Mutating a nanobody against the YlxP-like protein of Listeria kieliensis

Target, the YlxP-like protein: MIIRAVAAEWIIHDAMNLKEKRSVLKRVLTRTRQKYNVSIAETAFKEKWQRTEVSFAVVSDTRVQCEKETEQVLSFLDSFPEWERIKTEADWV

Starting nanobody, numbered sequentially rather than by an antibody scheme: QVQLQESGGGLVQPGGSLRLSCAASGRTSGIIYSSWFRQAPGKEREFVATARVKGGRTFYADSVQGRFTVSRDNAKNTVYLQMNSLKPEDTAVYYCAIKEDERGGLGRRYWGQGTQVTVSS

A model of the two together, with the target as the first chain:
Amino acid sequence: MIIRAVAAEWIIHDAMNLKEKRSVLKRVLTRTRQKYNVSIAETAFKEKWQRTEVSFAVVSDTRVQCEKETEQVLSFLDSFPEWERIKTEADWV
Amino acid sequence: QVQLQESGGGLVQPGGSLRLSCAASGRTSGIIYSSWFRQAPGKEREFVATARVKGGRTFYADSVQGRFTVSRDNAKNTVYLQMNSLKPEDTAVYYCAIKEDERGGLGRRYWGQGTQVTVSS
């Protein structure tokens, strides 16, 4: 059992209040859960309008497969125009 | 395709200033963000500053807040990074990045080749 944990920090450029931020996050997280078998959630900056941390975990039987799926999830998250990834930390659990 | 060309790097003494430029050419009509990242030897690439094309909003890494200013000339599709009060810790290769609008699922981020900034006495 191999687990890779990823924490990514994002800027949500156009959010003018927490409601708008949460709307973006809800859509992004929902679509990610529908497409990928990952546990994913906001893990920091919950009270900031234009900043968030979203973390997810990937499980597989090899490190190579975990890394491959991690990059697929990050690429999908990057495809949303409402936000910009500014920091990424990944570790083996 | 978008091509990015950084310029303005060099050697400067601590406390000095440099202005970096990044000119975008090719299919530039869909650019929504212009950003600066940097990578010091032996370290991971880190975020420095970003500017939204529409509305002009900016955001900075804590380590450069108050010293660096990002700006755009939209007519030239050029993003600038004015770096003041430079420290040896700012020594890195600086990369320009842009993000296209991906409506229709085709948004892409493009990277420049980088320009070296060295802060040393």
């Amino acid at each position: 059992m191999i687990i890779r944990a990823v924490a990514a920090e994002w800027i949500i450029h156009d959010a003018m209040n927490l409601k708008e931020k949460r709307s973006v996050l809800k859509r992004v997280l929902t679509r990610t859960r529908q497409k990928y078998n990952v546990s994913i959630a906001e893990t920091a900056f919950k009270e900031k309008w234009q900043r968030t941390e979203v973390s997810f975990a990937v499980v597989s039987d090899t490190r190579v497969q975990c890394e491959k799926e991690t990059e697929q999830v990050l690429s999908f998250l990057d495809s949303f125009p409402e936000w910009e990834r500014i920091k990424t930390e990944a570790d083996w659990v | 395709q978008v091509q990015l060309q950084e310029s303005g790097g060099g050697l400067v003494q601590p406390g000095g200033s440099l202005r970096l430029s990044c000119a975008a050419s090719g299919r530039t009509s869909g650019i929504i963000y212009s950003s600066w990242f940097r990578q010091a030897p032996g370290k991971e690439r880190e975020f420095v500053a970003t500017a939204r094309v529409k509305g002009g909003r900016t955001f900075y890494a804590d380590s450069v807040q108050g010293r660096f200013t990002v700006s755009r000339d939209n007519a030239k599709n050029t993003v600038y990074l004015q770096m003041n009060s430079l420290k040896p810790e700012d020594t890195a290769v600086y990369y320009c990045a842009i993000k296209e609008d991906e409506r229709g699922g085709l948004g892409r981020r493009y990277w420049g080749q980088g320009t070296q900034v060295t802060v040393s006495s």

All structures and binding effects described here are computed, and none has been measured.

The first variant, F59H in CDR2, is predicted to bind about as well as the starting design. F59 rests against the target's I11. Histidine keeps that contact, also touches the target's H13 and forms a hydrogen bond with its Q50. The new polar contact may make up for a less hydrophobic ring, but there is no net gain, so F59 stays.

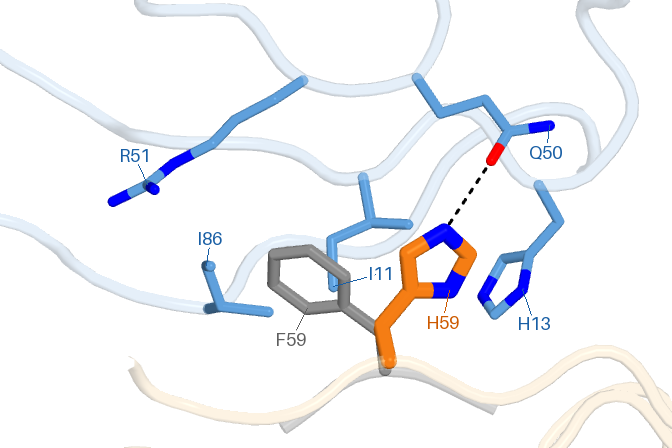
F59H near target residues I11, H13 and Q50, with the old side chain in gray, the new one in orange and the target's residues in blue. Throughout, dashed lines are the polar contacts of just the one model drawn; the text goes by what most predictions agree on, which may be fewer bonds.

S35Y in CDR1, combined with T50N and R57H in CDR2, underperforms the starting design in silico by a wide margin, and no reliable binding pose emerges. The nanobody's S35 and T50 both hydrogen-bond to the target's E84, while its R57 bonds to the backbone of target H13 and lies against M16. A bulky tyrosine may not fit where serine did, though any of the three mutations could be responsible.

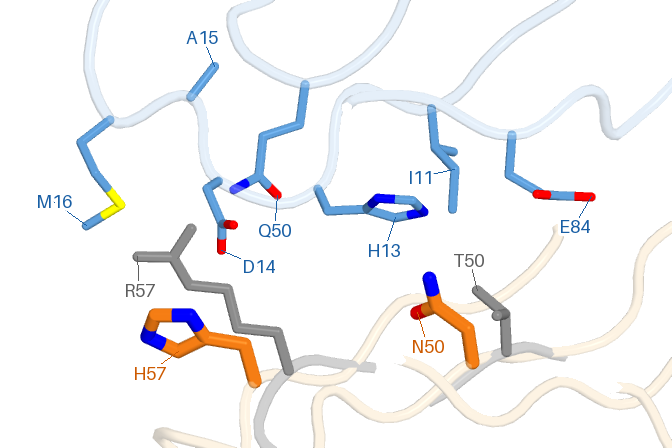
T50N and R57H with target residues including H13, M16 and E84.

A variant with R52E in CDR2 and K99Q and R109W in CDR3 is predicted to bind far worse than the starting design, and its placement on the target is uncertain. Originally R52 forms a salt bridge with the target's D14, R109 forms one with E84, and K99 hydrogen-bonds to the backbone of D78. Removing these positive charges and adding a negative one probably suits such an acidic surface poorly.

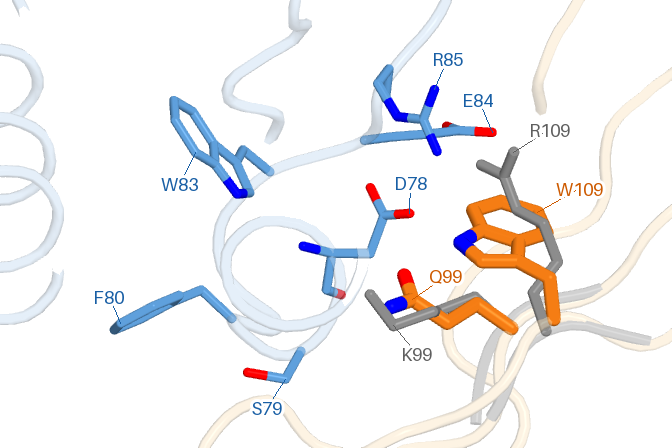
R109W and K99Q near target residues D78, W83 and E84, with the variant laid onto the earlier design's pose.

R52N alone performs on a par with the starting design in silico. Asparagine trades the salt bridge with the target's D14 for a hydrogen bond and no longer lies against H13. Meanwhile, L106 and G107 in CDR3 pick up contacts with the target's S79. A positive charge at 52 thus seems dispensable, but the mutation is not kept.

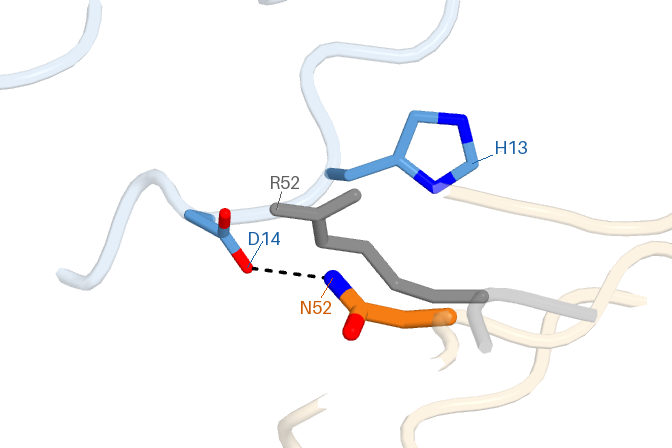
R52N beside target residues H13 and D14.

With G107A in CDR3, the nanobody is predicted to bind better than the starting design. Glycine has no lasting contact with the target, whereas alanine makes a backbone-to-backbone hydrogen bond with the target's S79 and rests against P81. The nanobody's L106 also settles against S79, and its K99 gains a salt bridge with target E84 as T50 lets go of that residue. The methyl group probably adds a small hydrophobic contact while restraining a flexible loop. This becomes the best design so far.

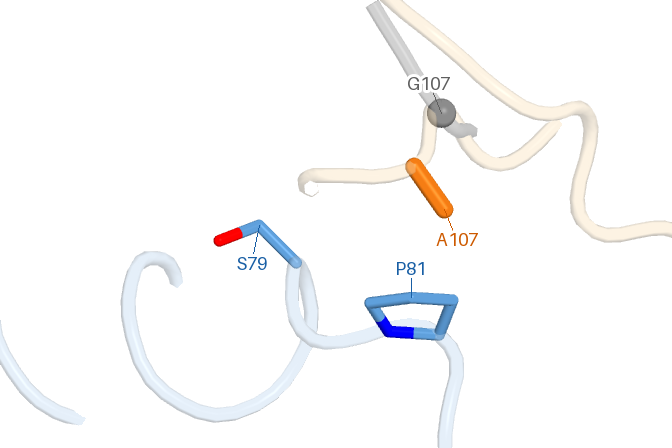
G107A beside target residues S79 and P81.

Adding S35Y, L106N and R109Y gives a variant predicted to bind much worse than the best design so far, with no dependable pose. The mutations replace the serine that bonds to the target's E84, the leucine that covers its S79 and F80, and the arginine that pairs with E84. Both polar and hydrophobic contacts are at stake, and their effects cannot be separated.

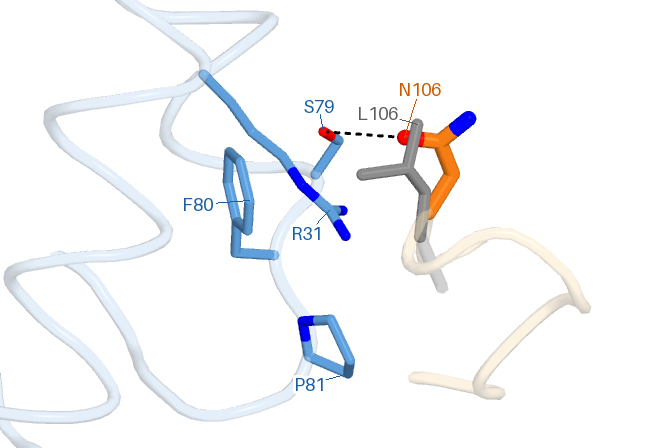
L106N with target residues R31, S79, F80 and P81.

F59L, A107F and R109D together fall far below the best design so far in silico, again without a trustworthy pose. Aspartate puts a negative charge where R109 paired with the target's E84, and phenylalanine may be too large for alanine's place beside target P81. Either could disrupt the complex, as could altering the contact between F59 and the target's I11.

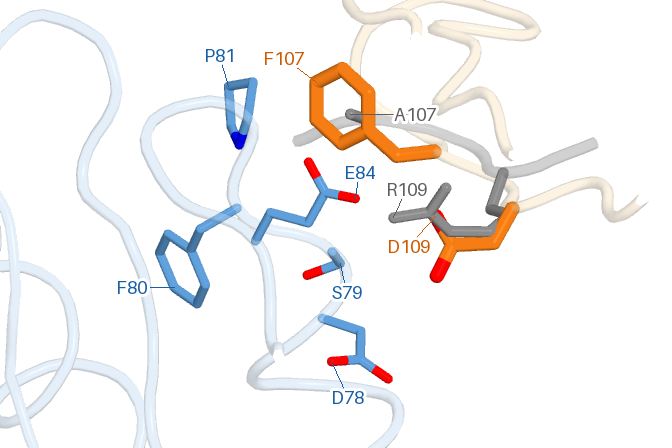
A107F and R109D near target residues S79, P81 and E84.

S35A leaves predicted binding about level with the best design so far. Alanine cannot make serine's hydrogen bond to the target's E84. The nanobody also loses K99's salt bridge to E84 and the contact between framework residue F47 and target I11, while its G104 backbone gains a hydrogen bond to target R31. The serine hydroxyl appears optional, but with nothing gained overall, S35 remains.

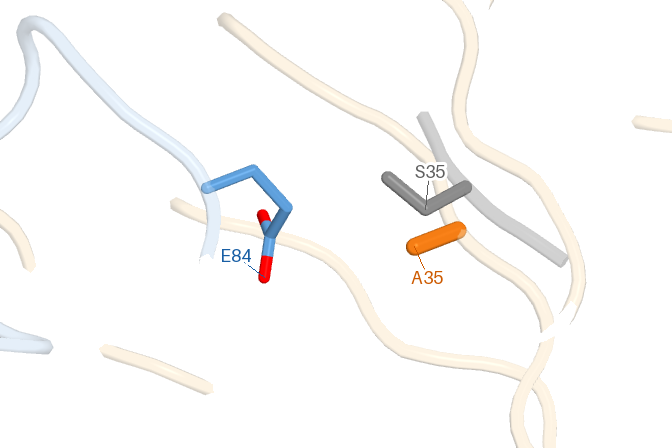
S35A beside the target's E84.

L106F is also predicted to bind about as well as the best design so far. Leucine touches the target's S79 and F80, while phenylalanine holds only S79, and the nanobody's F47 slips off target I11. The position evidently has room for a ring, though extra hydrophobic bulk alone brings no benefit. Leucine is retained.

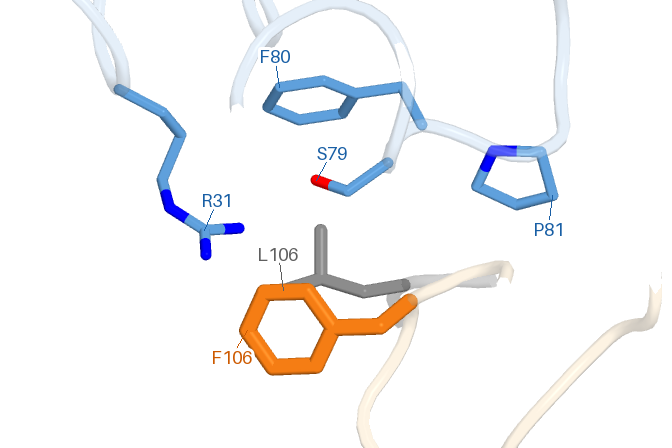
L106F with target residues R31, S79, F80 and P81.

Tried by itself, F59L underperforms the best design so far in silico. Both side chains lie against the target's I11, so the contacts do not explain the drop. A branched leucine may fit this surface less well than a flat ring.

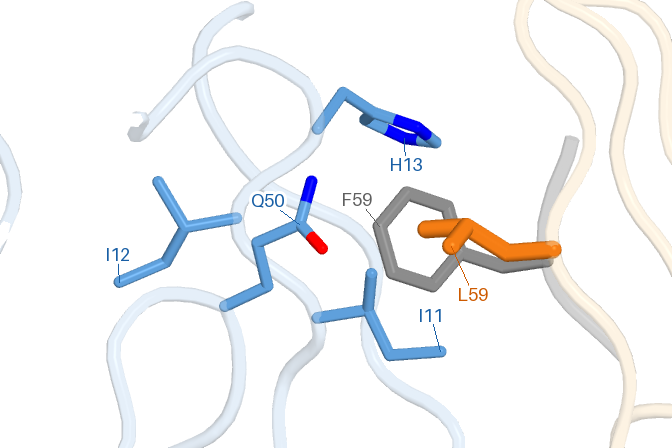
F59L near target residues I11, H13 and Q50.

The A107H variant is predicted to bind worse than the best design so far. Histidine makes no persistent contact, giving up both the backbone bond to the target's S79 and the contact with P81. The neighboring L106 leaves S79 too, and at target E84 a hydrogen bond from T50 replaces the salt bridge from K99. The larger side chain probably keeps this stretch of CDR3 from sitting close to the target.

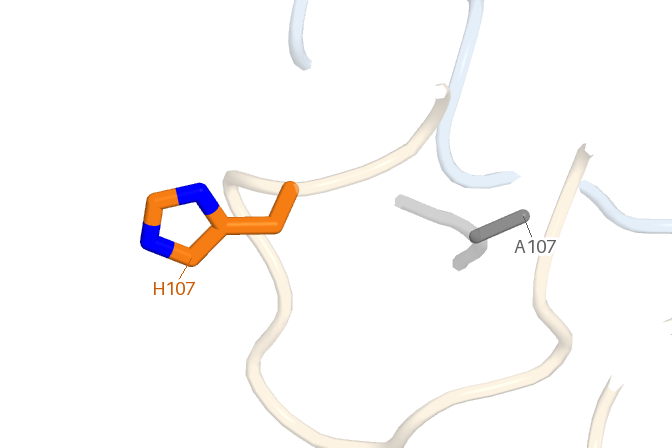
A107H, with the old binder laid onto the new pose and no target residue close enough to be drawn.

Pairing F59I with A107T also yields a variant that underperforms the best design so far in silico. Isoleucine still touches the target's I11. Threonine keeps alanine's contacts and adds hydrogen bonds to the backbone of target D78 and S79, while T50 again replaces K99 at target E84. The added bonds do not ensure a better result. The earlier drop with leucine makes isoleucine at 59 a suspect, but neither mutation is tested alone.

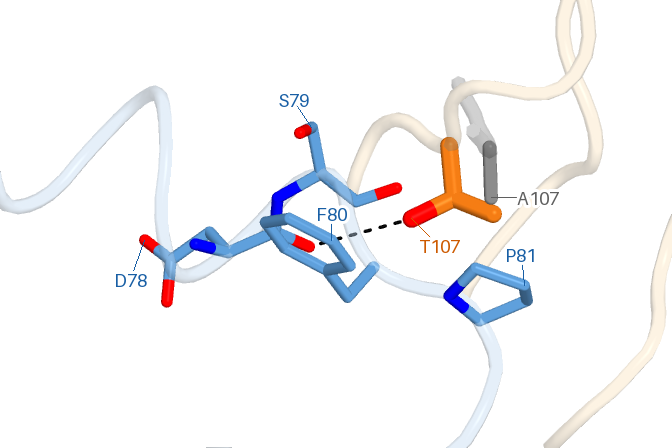
A107T with target residues D78, S79, F80 and P81.

For F59Q, predicted binding roughly matches the best design so far. Glutamine stays against the target's I11 and hydrogen-bonds to the backbone of H13. The nanobody's Y33, G104 and G105 gain hydrogen bonds to target D14, R31 and R27, respectively, while K99 loses its salt bridge. Like histidine, glutamine has a flat polar group, and its hydrogen bond may compensate for the missing phenyl ring in a way leucine cannot. F59 is kept.

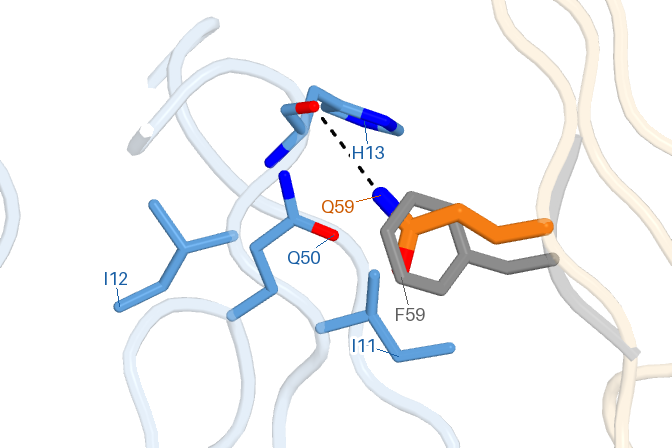
F59Q near target residues I11, H13 and Q50.

The combination of S35E, T50L and L106F is predicted to bind worse than the best design so far. Glutamate at 35 places a negative charge close to the target's E84, where serine offered a hydrogen bond. Leucine at 50 lies against that same acid, whereas threonine touched target H13. F106 now reaches the target's F76 as well as S79 and F80. Since L106F alone made little difference, charge repulsion and a nonpolar neighbor at E84 are the likelier causes.

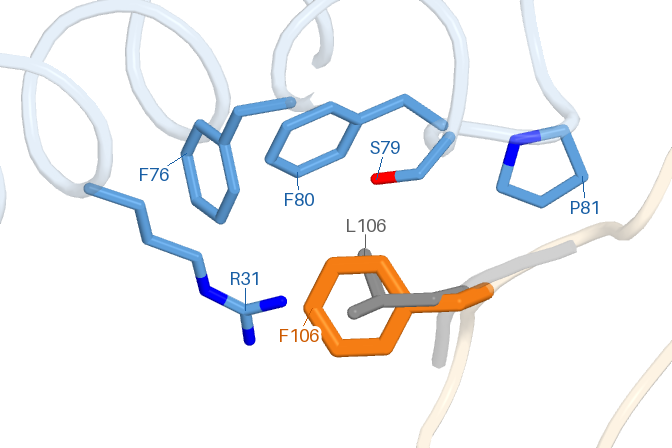
L106F with target residues including F76, S79 and F80.

A variant carrying Y33K in CDR1, K54A in CDR2 and L106Y in CDR3 outperforms the best design so far in silico. Y33 lay against the target's H13, and lysine adds hydrogen bonds to H13 and the backbone of P81 and W83, plus a salt bridge with E84. Position 54 has no stable contact before or after. Y106 extends leucine's footprint on target S79 and F80 to F76 and R31, and hydrogen-bonds to R31. Some contacts fade, including the bond from the nanobody's S35 to E84. Tyrosine's hydroxyl may supply what phenylalanine lacked at 106, though no single mutation can be credited. All three are carried forward.

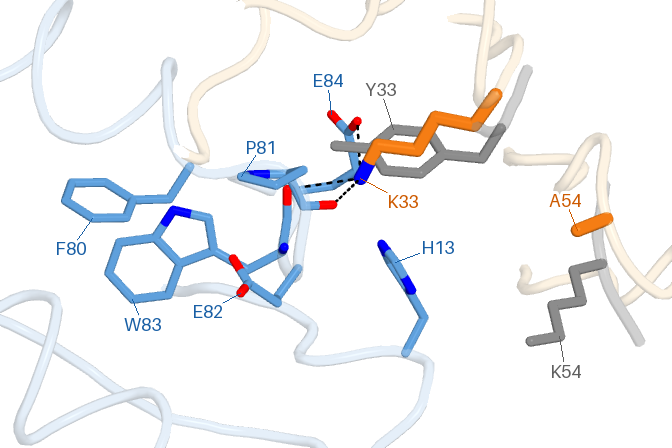
Y33K and K54A with target residues including H13, P81, W83 and E84.

On this background, R109Y is predicted to bind far worse than the best design so far. Tyrosine hydrogen-bonds to the target's E84 and touches D78, but arginine's salt bridge with E84 is gone, and so is the one from K99. This single mutation suggests that a neutral hydrogen bond cannot stand in for the positive charge at 109. It also fits the large drops in every earlier variant that replaced R109.

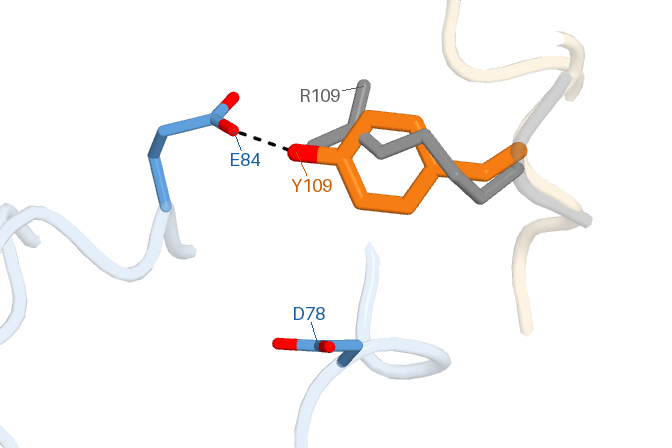
R109Y beside target residues D78 and E84.

E102Q in CDR3 makes no clear difference in silico relative to the best design so far. Neither glutamate nor glutamine holds a contact with the target, so this charge is probably too far from the interface to matter much. E102 stays.

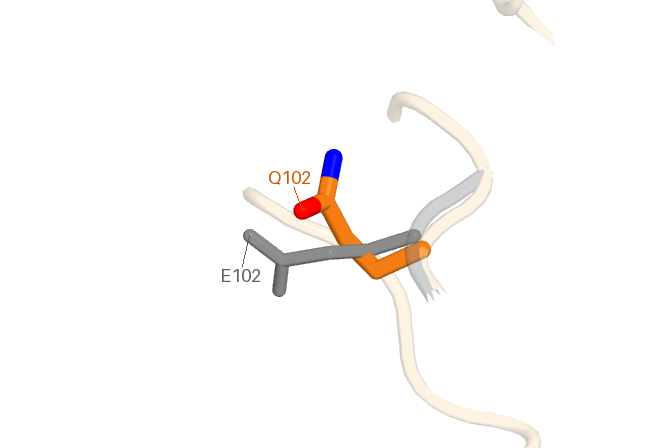
E102Q, with no target residue close enough to be drawn.

K33Y, which restores the original tyrosine, together with G55S in CDR2, is predicted to bind better than the best design so far. Tyrosine gives up lysine's salt bridge with the target's E84 and its backbone bonds, but keeps the hydrogen bond to H13 and lies against H13, W83 and E84. S55 only grazes target D14, where glycine made no contact. The nanobody's S35 regains its bond to E84 and R52 bonds to the backbone of target P81, while G104 loses its bond to R31. The ring may fill this site better, or serine may steady CDR2. Both mutations are kept, and the result suggests that lysine at 33 was not essential to the earlier gain.

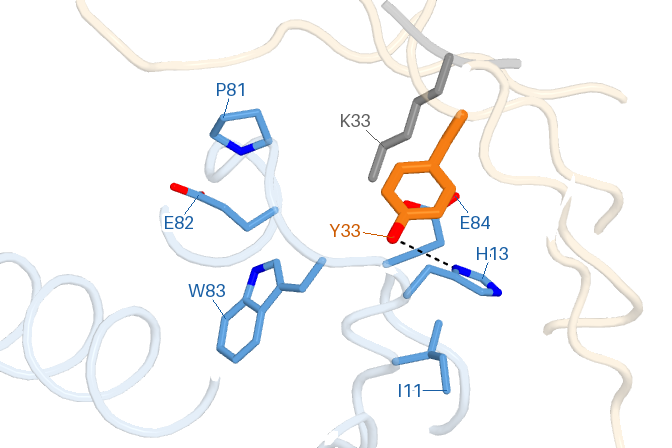
K33Y with target residues including H13, W83 and E84.

This last variant is the best overall. It differs from the start by K54A, G55S, L106Y and G107A, has a confidently modelled interface and is predicted to bind far better than the starting design.

Final nanobody: QVQLQESGGGLVQPGGSLRLSCAASGRTSGIIYSSWFRQAPGKEREFVATARVASGRTFYADSVQGRFTVSRDNAKNTVYLQMNSLKPEDTAVYYCAIKEDERGGYARRYWGQGTQVTVSS

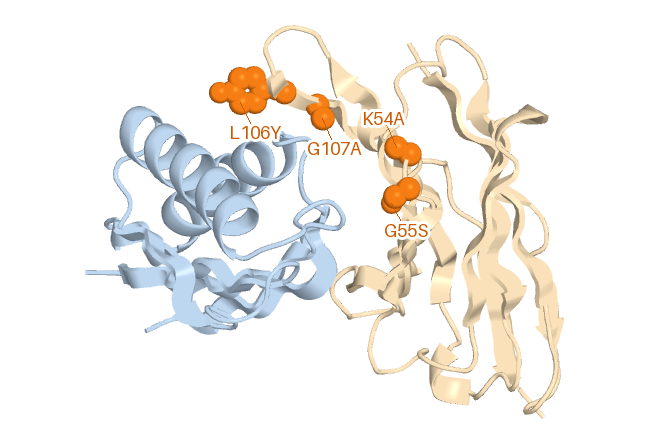
The final complex, with the target in pale blue, the nanobody in pale orange and the side chains that differ from the start as orange spheres.

The predictions favor a binder that meets the target's E84, on a strand, with positive charge. R109 has the strongest support, with K99 pairing with the same acid and bonding to the nearby target backbone. A small residue, serine or alanine, suits binder position 35. Variants that remove R109, or put tyrosine or glutamate at 35, all fare worse in silico, although those changes at 35 are only seen alongside others.

Along the target's helix end and the loop at P81, the predictions favor alanine at binder position 107, small enough to let the backbone bond to S79, over glycine or a bulky ring. Tyrosine at 106 appears in the best designs, covering target F76, S79 and F80 while bonding to R31.

Around the target's H13 and D14, the favored design uses Y33, R52 and R57 for close packing and polar contacts, though asparagine is tolerated at 52. Against target I11, binder position 59 accepts phenylalanine, histidine or glutamine, while branched aliphatic side chains are best avoided. Throughout, extra hydrogen bonds alone are a poor guide to predicted binding, and fit and charge seem to count for more.